The target is an SRPBCC family protein from Sulfuracidifex.

Target sequence: MDVNYTIETDYSKDVVLALLSDPEFTIKTFLPVKEIKKESENLYSVTLPGTLGNVKMSTRYVNNGDTITLIVNLIRPKGVGKMMIKPEDKRIDIKGTSSIWTDPILAISMNRKVSKLKKEINEILRLERIRRKI

Starting binder: SRRRERLERIVRMLLRIVRRLIREARERGLGPELMEMLEDLEAVLDMMLDLLEDDDEDADEEEEAEELLTILPPAASFVGLLLFIIGIIISRSN

Co-folded model of the target and the binder:
């Protein structure tokens, strides 16, 4: 089952693409991250929020110049998902999929994350531009 | 809300049961398929508990409750089934 979100922004496509060229920033911005560790150039170990801290996923970052794809591989419960992030002028389009057992739970987590992003995205992007001096 | 609190108590109870079953299954060396099922249930219940414990003022509580009610009854039934199966295995080994 696919989920689709649109987040309005104050920024052009090119500005957002430049900011999202940082894989760690992108993953922290669009996934519900408790802890993150870089494993290799485009591969991250991500811990989701949870009382045990045992829920982990492997996240691969792919950027084709127009669309960023996060390929997530949940270790327990086992599952594979994909999130496509497409910046456009004044908006970011997001499309996500998930595995059978975690679809409703991940959807709830993503709905919460997206609801917060809709409120905070412009400030998040503003601060990141300052940090990267672009 | 009372509904959210009731769901949280149920998830905690199921999580406690699943964790006990994991310990029993591990001690007795039960097969890898059963262990995987128990650990998947534990992960699902742990994520549910985290969502229920997080007091997110922006969350649509009714929509989330509807989503959880699609998952929780089947999960609870499955926990009951695994409890029954593992109980039989333990009984036969004595």
């Amino acid at each position: 089952m696919d989920v689709n979100y649109t987040i309005e922004t104050d920024y052009s496509k090119d500005v957002v693409l430049a900011l999202l060229s940082d894989p760690e920033f992108t993953i922290k911005t669009f996934l519900p991250v408790k802890e993150i560790k870089k494993e290799s150039e485009n591969l991250y170990s991500v811990t989701l929020p949870g009382t045990l801290g045992n829920v982990k996923m492997s996240t691969r970052y792919v950027n084709n110049g127009d669309t960023i794809t996060l390929i997530v591989n949940l270790i327990r419960p086992k599952g594979v998902g994909k999130m496509m992030i497409k910046p456009e002028d004044k908006r970011i389009d997001i499309k996500g999929t998930s595995s059978i057992w975690t679809d409703p739970i991940l959807a709830i987590s993503m709905n919460r994350k997206v609801s917060k992003l809709k409120k905070e995205i412009n400030e998040i992007l503003r601060l990141e531009r300052i940090r990267r001096k672009i | 809300s009372r509904r959210r609190e009731r769901l949280e108590r149920i998830v905690r109870m199921l999580l406690r049961i699943v964790r006990r079953l994991i310990r029993e299954a591990r001690e007795r060396g039960l097969g890898p398929e059963l262990m995987e099922m128990l650990e998947d249930l534990e992960a699902v219940l742990d994520m549910m508990l985290d969502l229920l414990e997080d007091d997110d003022e922006d969350a649509d509580e009714e929509e989330e409750a509807e989503e959880l009610l699609t998952i929780l009854p089947p999960a609870a039934s499955f926990v009951g089934l695994l409890l029954f199966i593992i109980g039989i295995i333990i009984s036969r080994s004595n």

All structures and effects of substitutions below are inferred from computer predictions, not measured.

## Design 1: E42D, L51Y

With E42D and L51Y introduced, predicted affinity falls sharply. Binder Glu42 only grazes target Leu52 in the parent, while Leu51 packs against the target's Ile105, Ile108 and Arg112. The variant has no reliable pose. Tyrosine may be too bulky here, though neither substitution is tested alone.

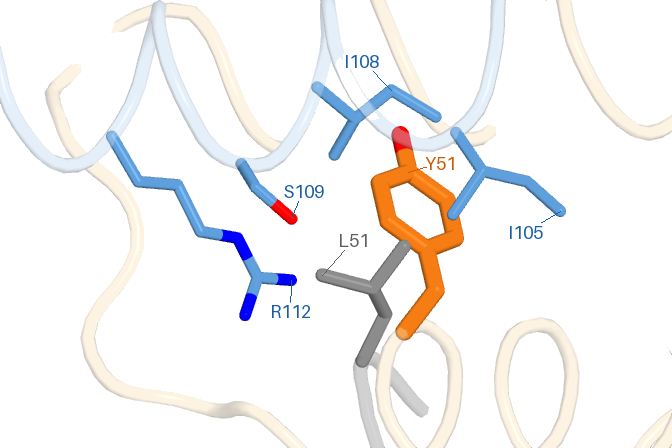
L51Y, overlaid on the parent's pose, near target Ile105, Ile108 and Arg112, with the old side chain gray, the new orange and target residues blue. The close-ups each come from a single predicted structure, whose polar contacts are dashed; some don't hold up in repeat predictions, and the text doesn't count them.

## Design 2: E36D, D50Y, D54N

Predicted affinity after E36D, D50Y and D54N stands above the parent's. Binder position 36, previously without a steady contact, now forms a salt bridge and backbone hydrogen bond with target Arg76. The Tyr50 ring extends packing from target Gly50 to Pro49. Asn54 trades a salt bridge with target Arg112 for a backbone hydrogen bond. Credit cannot be divided, and all three carry forward.

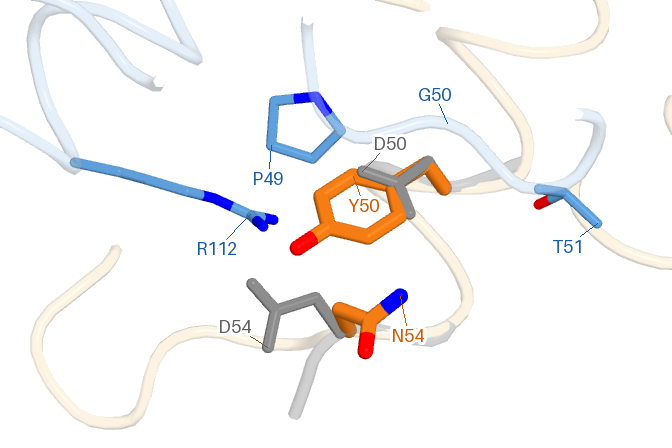
D50Y and D54N beside target Pro49, Gly50, Thr51 and Arg112.

## Design 3: D46I, L51I, E53F

Together, D46I, L51I and E53F push predicted binding far downward. In the parent, binder Asp46 hydrogen-bonds to the backbone of target Thr51 and Leu52, Glu53 bonds to Thr51, and Leu51 packs on the target's helix. No dependable pose remains. Hydrophobic side chains cannot supply those polar bonds, a plausible cause.

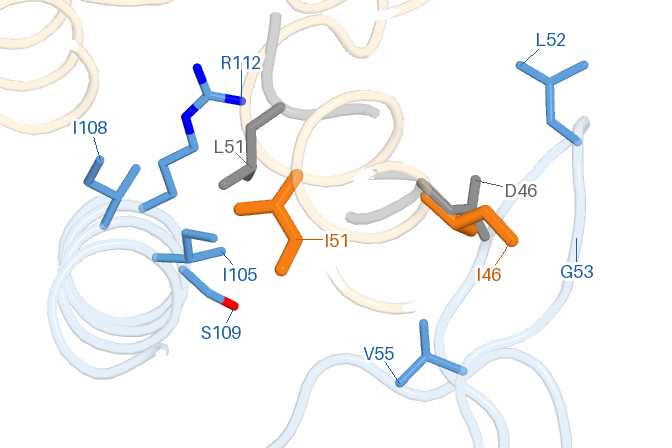
D46I and L51I with target Leu52, Val55, Ile105, Ile108 and Arg112.

## Design 4: R19Q, L51I, A59Q

With R19Q, L51I and A59Q, modelled affinity rises. Binder Gln59 reaches target Asn111 and Arg112, where alanine made no steady contact. Ile51 still packs on target Ile105 and Ile108 but no longer on Arg112, and Gln19 largely withdraws from target Leu52. The longer reach at 59 may explain the gain. This becomes the parent.

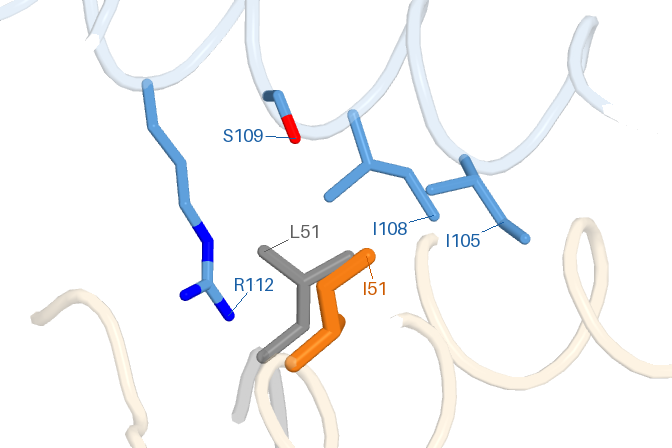
L51I beside target Ile105, Ile108 and Arg112.

## Design 5: Y50V

Expected affinity after Y50V sits below the parent's. Binder Tyr50 covers target Pro49 and Gly50, whereas valine touches Gly50 and Thr51. Aromatic rings stack well on proline, so losing that contact probably accounts for the drop.

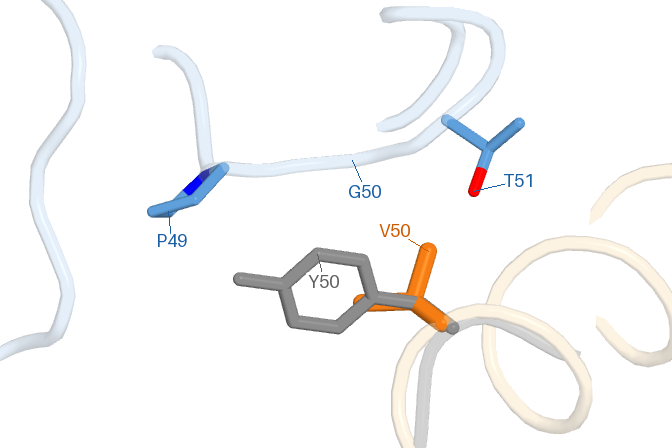
Y50V beside target Pro49, Gly50 and Thr51.

## Design 6: Q59E

Q59E pushes predicted binding downward. The binder's glutamate keeps glutamine's packing on target Asn111 and Arg112 and even adds a hydrogen bond to Ser115. The contacts do not explain the loss.

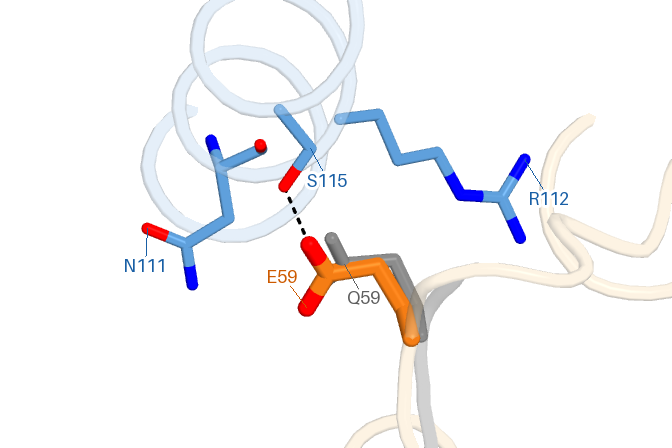
Q59E beside target Asn111, Arg112 and Ser115.

## Design 7: A75V

With A75V introduced, predicted affinity holds about steady. Binder Ala75 just brushes target Trp101, and valine makes no lasting contact, suggesting a peripheral position. The parent is retained.

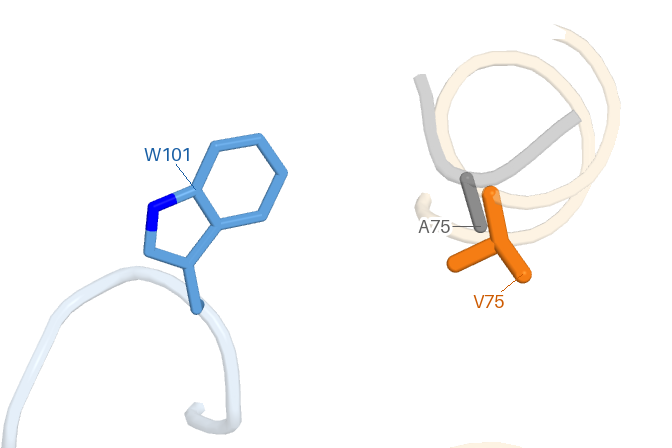
A75V near target Trp101.

## Design 8: D46A, E53K, D56L

Computed affinity after D46A, E53K and D56L stands far below the parent's, with no trustworthy pose. The substitutions remove the binder carboxylates that bond to the target's Thr51–Leu52 backbone (Asp46), bond to Thr51 (Glu53) and lie against Arg112 (Asp56). As in design 3, suspicion falls on a nonpolar residue at 46, without isolating it.

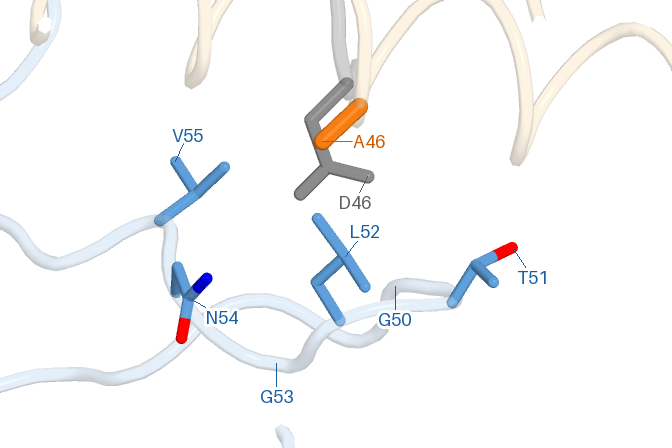
D46A beside the target loop from Gly50 to Val55.

## Design 9: E53K, E67K

E53K and E67K move predicted binding upward. Binder Lys53 gives up glutamate's hydrogen bond to target Thr51, and Lys67 packs on target Ile108 as glutamate did. These contacts offer no explanation, though easing repulsion within the acidic binder might. Both carry forward, and E53K now looks an unlikely culprit in design 8.

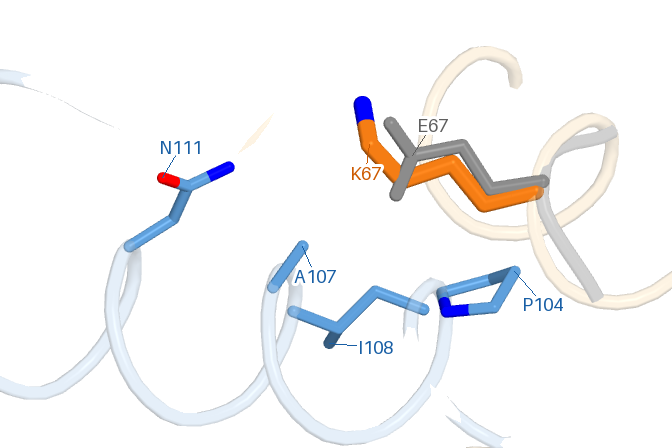
E67K near target Pro104, Ala107, Ile108 and Asn111.

## Design 10: V44L, N54D, D58Q

With V44L, N54D and D58Q, predicted affinity drops steeply. Binder Val44 nestles among target Pro77, Trp101 and Thr102, but the larger leucine touches Ile105 instead. Asp54 loses the backbone bond to target Arg112, and Gln58 swaps a salt bridge with target Lys119 for a hydrogen bond to Arg112. Any of these losses could contribute.

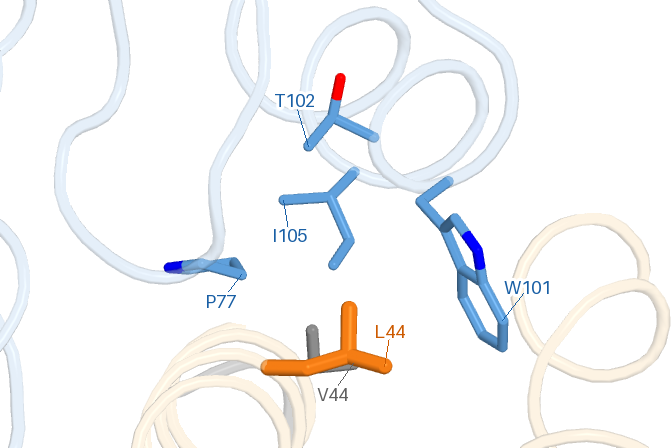
V44L among target Pro77, Trp101, Thr102 and Ile105.

## Design 11: D46N, K53L, A75M

Modelled affinity after D46N, K53L and A75M is roughly level with the parent's. Binder Asn46 preserves the bonds to the backbone of target Thr51 and Leu52 and adds Gly53, suggesting that hydrogen bonding matters more here than charge. Leu53 still only skims target Thr51, and Met75 rests on target Trp101 as alanine does. None is kept.

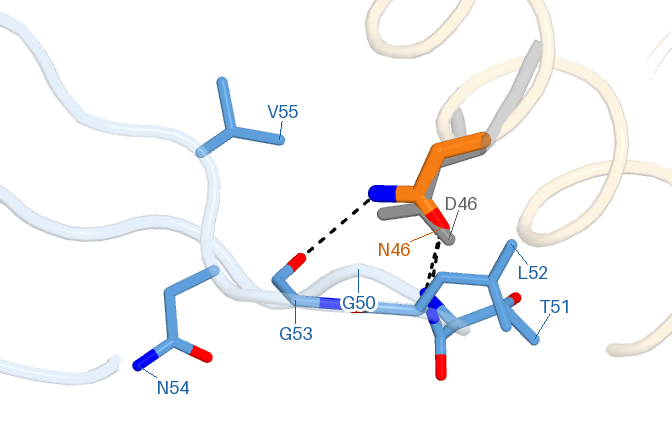
D46N beside the target loop from Gly50 to Val55.

## Design 12: Y50I, D58E, I71V

Y50I, D58E and I71V send predicted binding downward. Binder Ile50 loses tyrosine's contacts with target Pro49 and Thr51, and Asp46 loses its bonds to that loop's backbone. Glu58 retains the salt bridge to target Lys119, while Val71 keeps target Pro104 but leaves Trp101 and Ile105. Given design 5, the missing ring is a likely contributor.

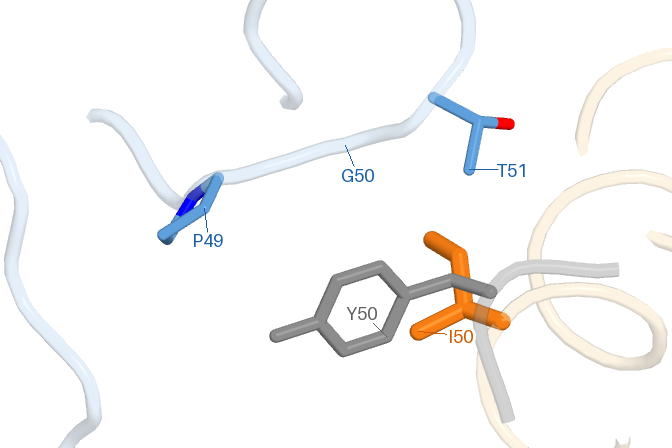
Y50I beside target Pro49, Gly50 and Thr51.

## Design 13: E39Y, I51H, Q59R

With E39Y, I51H and Q59R, expected affinity falls heavily and the pose becomes uncertain. The binder gives up Glu39's salt bridge to target Arg76, puts a polar ring where Ile51 meets target Ile105 and Ile108, and adds positive charge where Gln59 meets target Arg112. Each could be harmful.

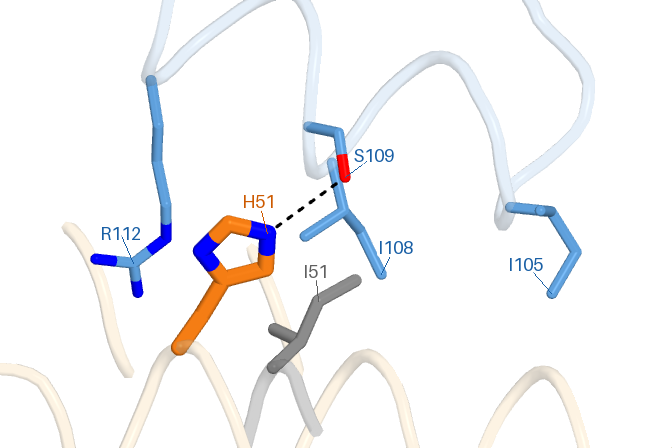
I51H beside target Ile105, Ile108 and Arg112.

## Design 14: D36E, A43Q

Predicted affinity after D36E and A43Q lies far below the parent's, and no convincing pose emerges. In the parent, binder Asp36 pairs with target Arg76 and Lys78, and Ala43 sits against Arg76 and Pro77. The starting binder docks with Glu36, so crowding by glutamine at 43 seems the likelier cause.

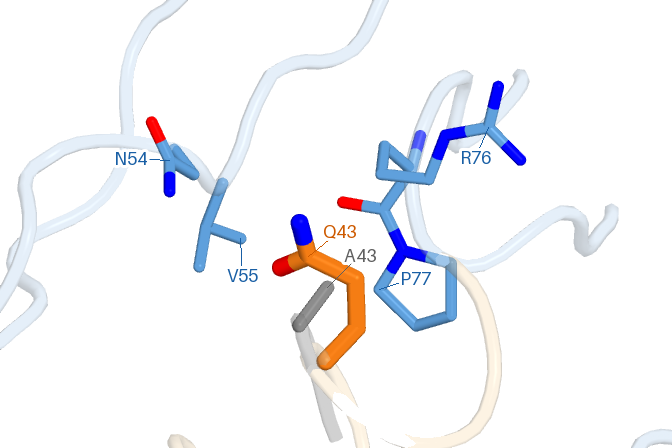
A43Q, overlaid on the parent's pose, near target Val55, Arg76 and Pro77.

## Design 15: Y50D, K67E

Y50D and K67E, both returns to starting residues, drive predicted binding sharply downward. Binder Asp50 touches only target Gly50, losing Pro49 and the backbone bond to Thr51. Glu67 packs on target Ile108 as lysine does. The result again fits a preference for the ring, although the added negative charge may also count.

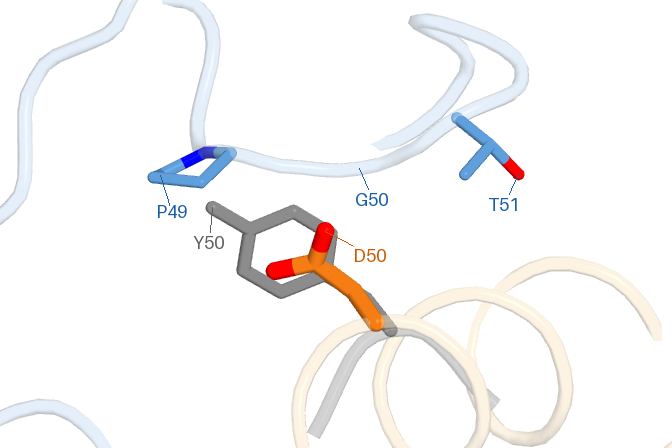
Y50D beside target Pro49, Gly50 and Thr51.

## Design 16: I71V

With I71V alone, predicted affinity rises. The binder's smaller valine keeps isoleucine's packing on target Trp101, Pro104 and Ile105, while binder Ile51 slips off Ile105. No new contact explains the gain, but it suggests that design 12 suffered from its other substitutions. Val71 carries forward.

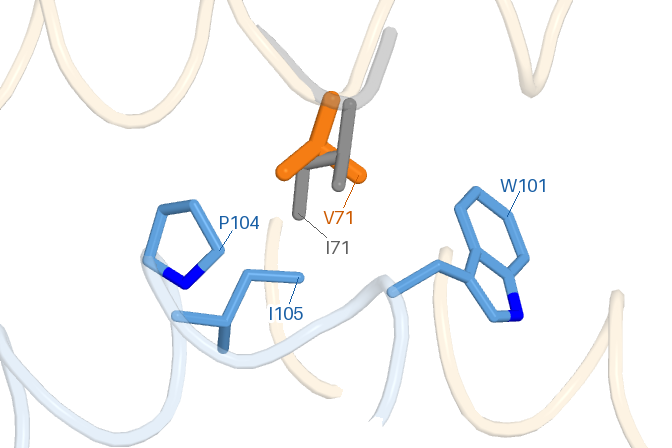
I71V against target Trp101, Pro104 and Ile105.

## Design 17: M47I

Computed affinity after M47I stands far below the parent's. Binder Met47 spans target Val55, Pro77 and Ile105, and isoleucine loses Pro77. A long, flexible side chain apparently fills this hydrophobic space better than a shorter, branched one.

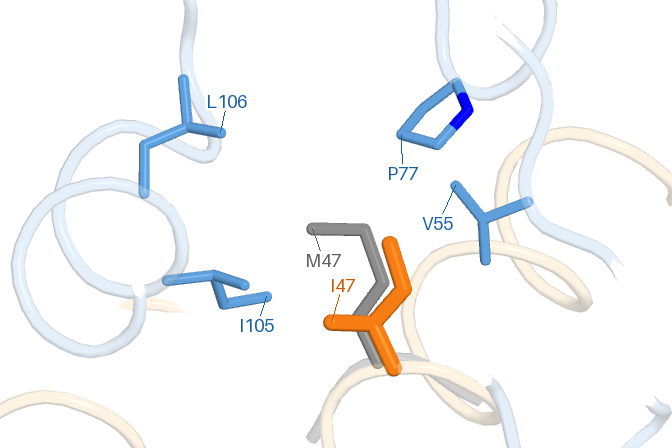
M47I among target Val55, Pro77, Ile105 and Leu106.

## Design 18: E39D, D46N, E64P

E39D, D46N and E64P push predicted binding far downward, leaving no credible pose. Binder Asn46 is tolerated in design 11, which points toward the others. Aspartate may be too short for Glu39's salt bridge to target Arg76. Proline removes Glu64's salt bridge to target Arg112 and may distort the binder's third helix.

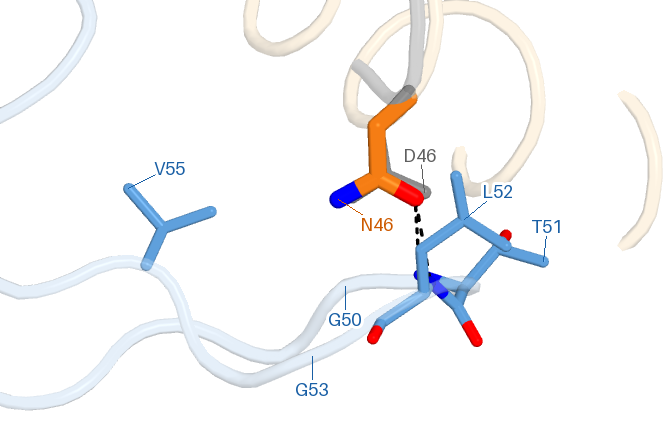
D46N near target Gly50, Thr51, Leu52, Gly53 and Val55.

## Design 19: I10H, D60N

With I10H and D60N, predicted affinity falls. Neither binder position steadily touches the target before or after, though binder Ala75 loses contact with target Trp101. The effect may be indirect, perhaps through histidine unsettling the binder's first helix.

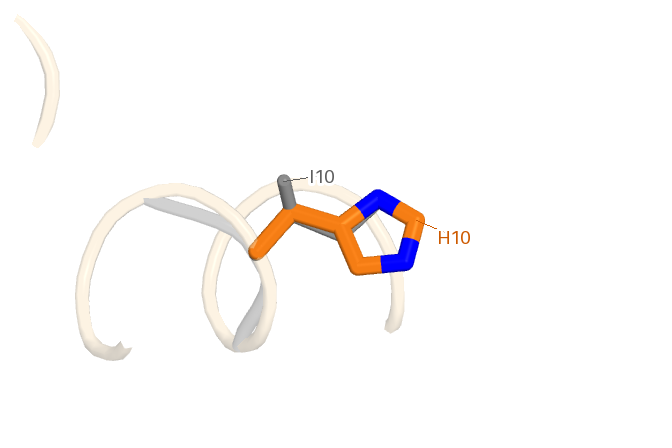
I10H, with no target residue close enough to be drawn.

## What the predictions favor

Design 16 is the best overall, with a confidently modelled interface and predicted binding far stronger than at the start. It carries R19Q, E36D, D50Y, L51I, E53K, D54N, A59Q, E67K and I71V.

Final binder: SRRRERLERIVRMLLRIVQRLIREARERGLGPELMDMLEDLEAVLDMMLYILKNDDEDQDEEEEAEKLLTVLPPAASFVGLLLFIIGIIISRSN

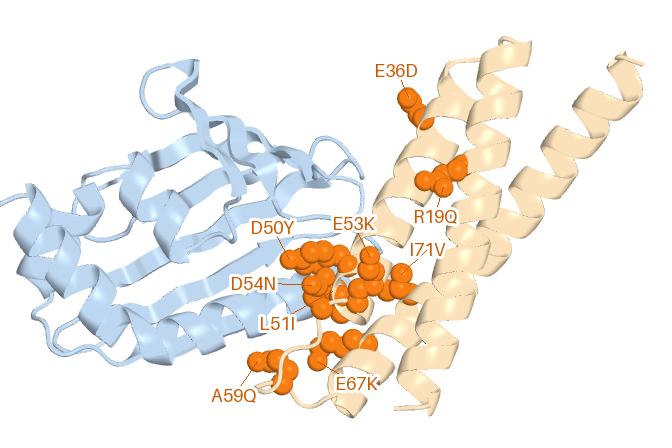
The final complex, target pale blue and binder pale orange, with side chains that differ from the start as orange spheres.

The predictions favor a closely fitted hydrophobic center, contributed by the binder's second and third helices. Binder Met47 bridges target Val55, Pro77 and Ile105. Compact Ala43 and Val44 sit against target Pro77, Val71 meets the target's Trp101, Pro104 and Ile105, and an aliphatic residue at 51 covers target Ile108.

At the target's Pro49–Leu52 loop, they favor tyrosine at binder position 50 and a short hydrogen-bonding side chain, aspartate or asparagine, at 46. Around the rim, binder acids meet target bases: Asp36, Glu39 and Asp40 at Arg76, Glu64 at Arg112, and Asp58 at Lys119. More acid is not always better, since glutamine outperforms glutamate at binder position 59. Binder positions 53 and 75 appear tolerant.

Single substitutions argue against valine at binder position 50 and isoleucine at 47. Combined substitutions argue, less certainly, against larger residues at 43 and 44, rings at 51, nonpolar residues at 46, proline at 64 and disturbing the rim's salt bridges.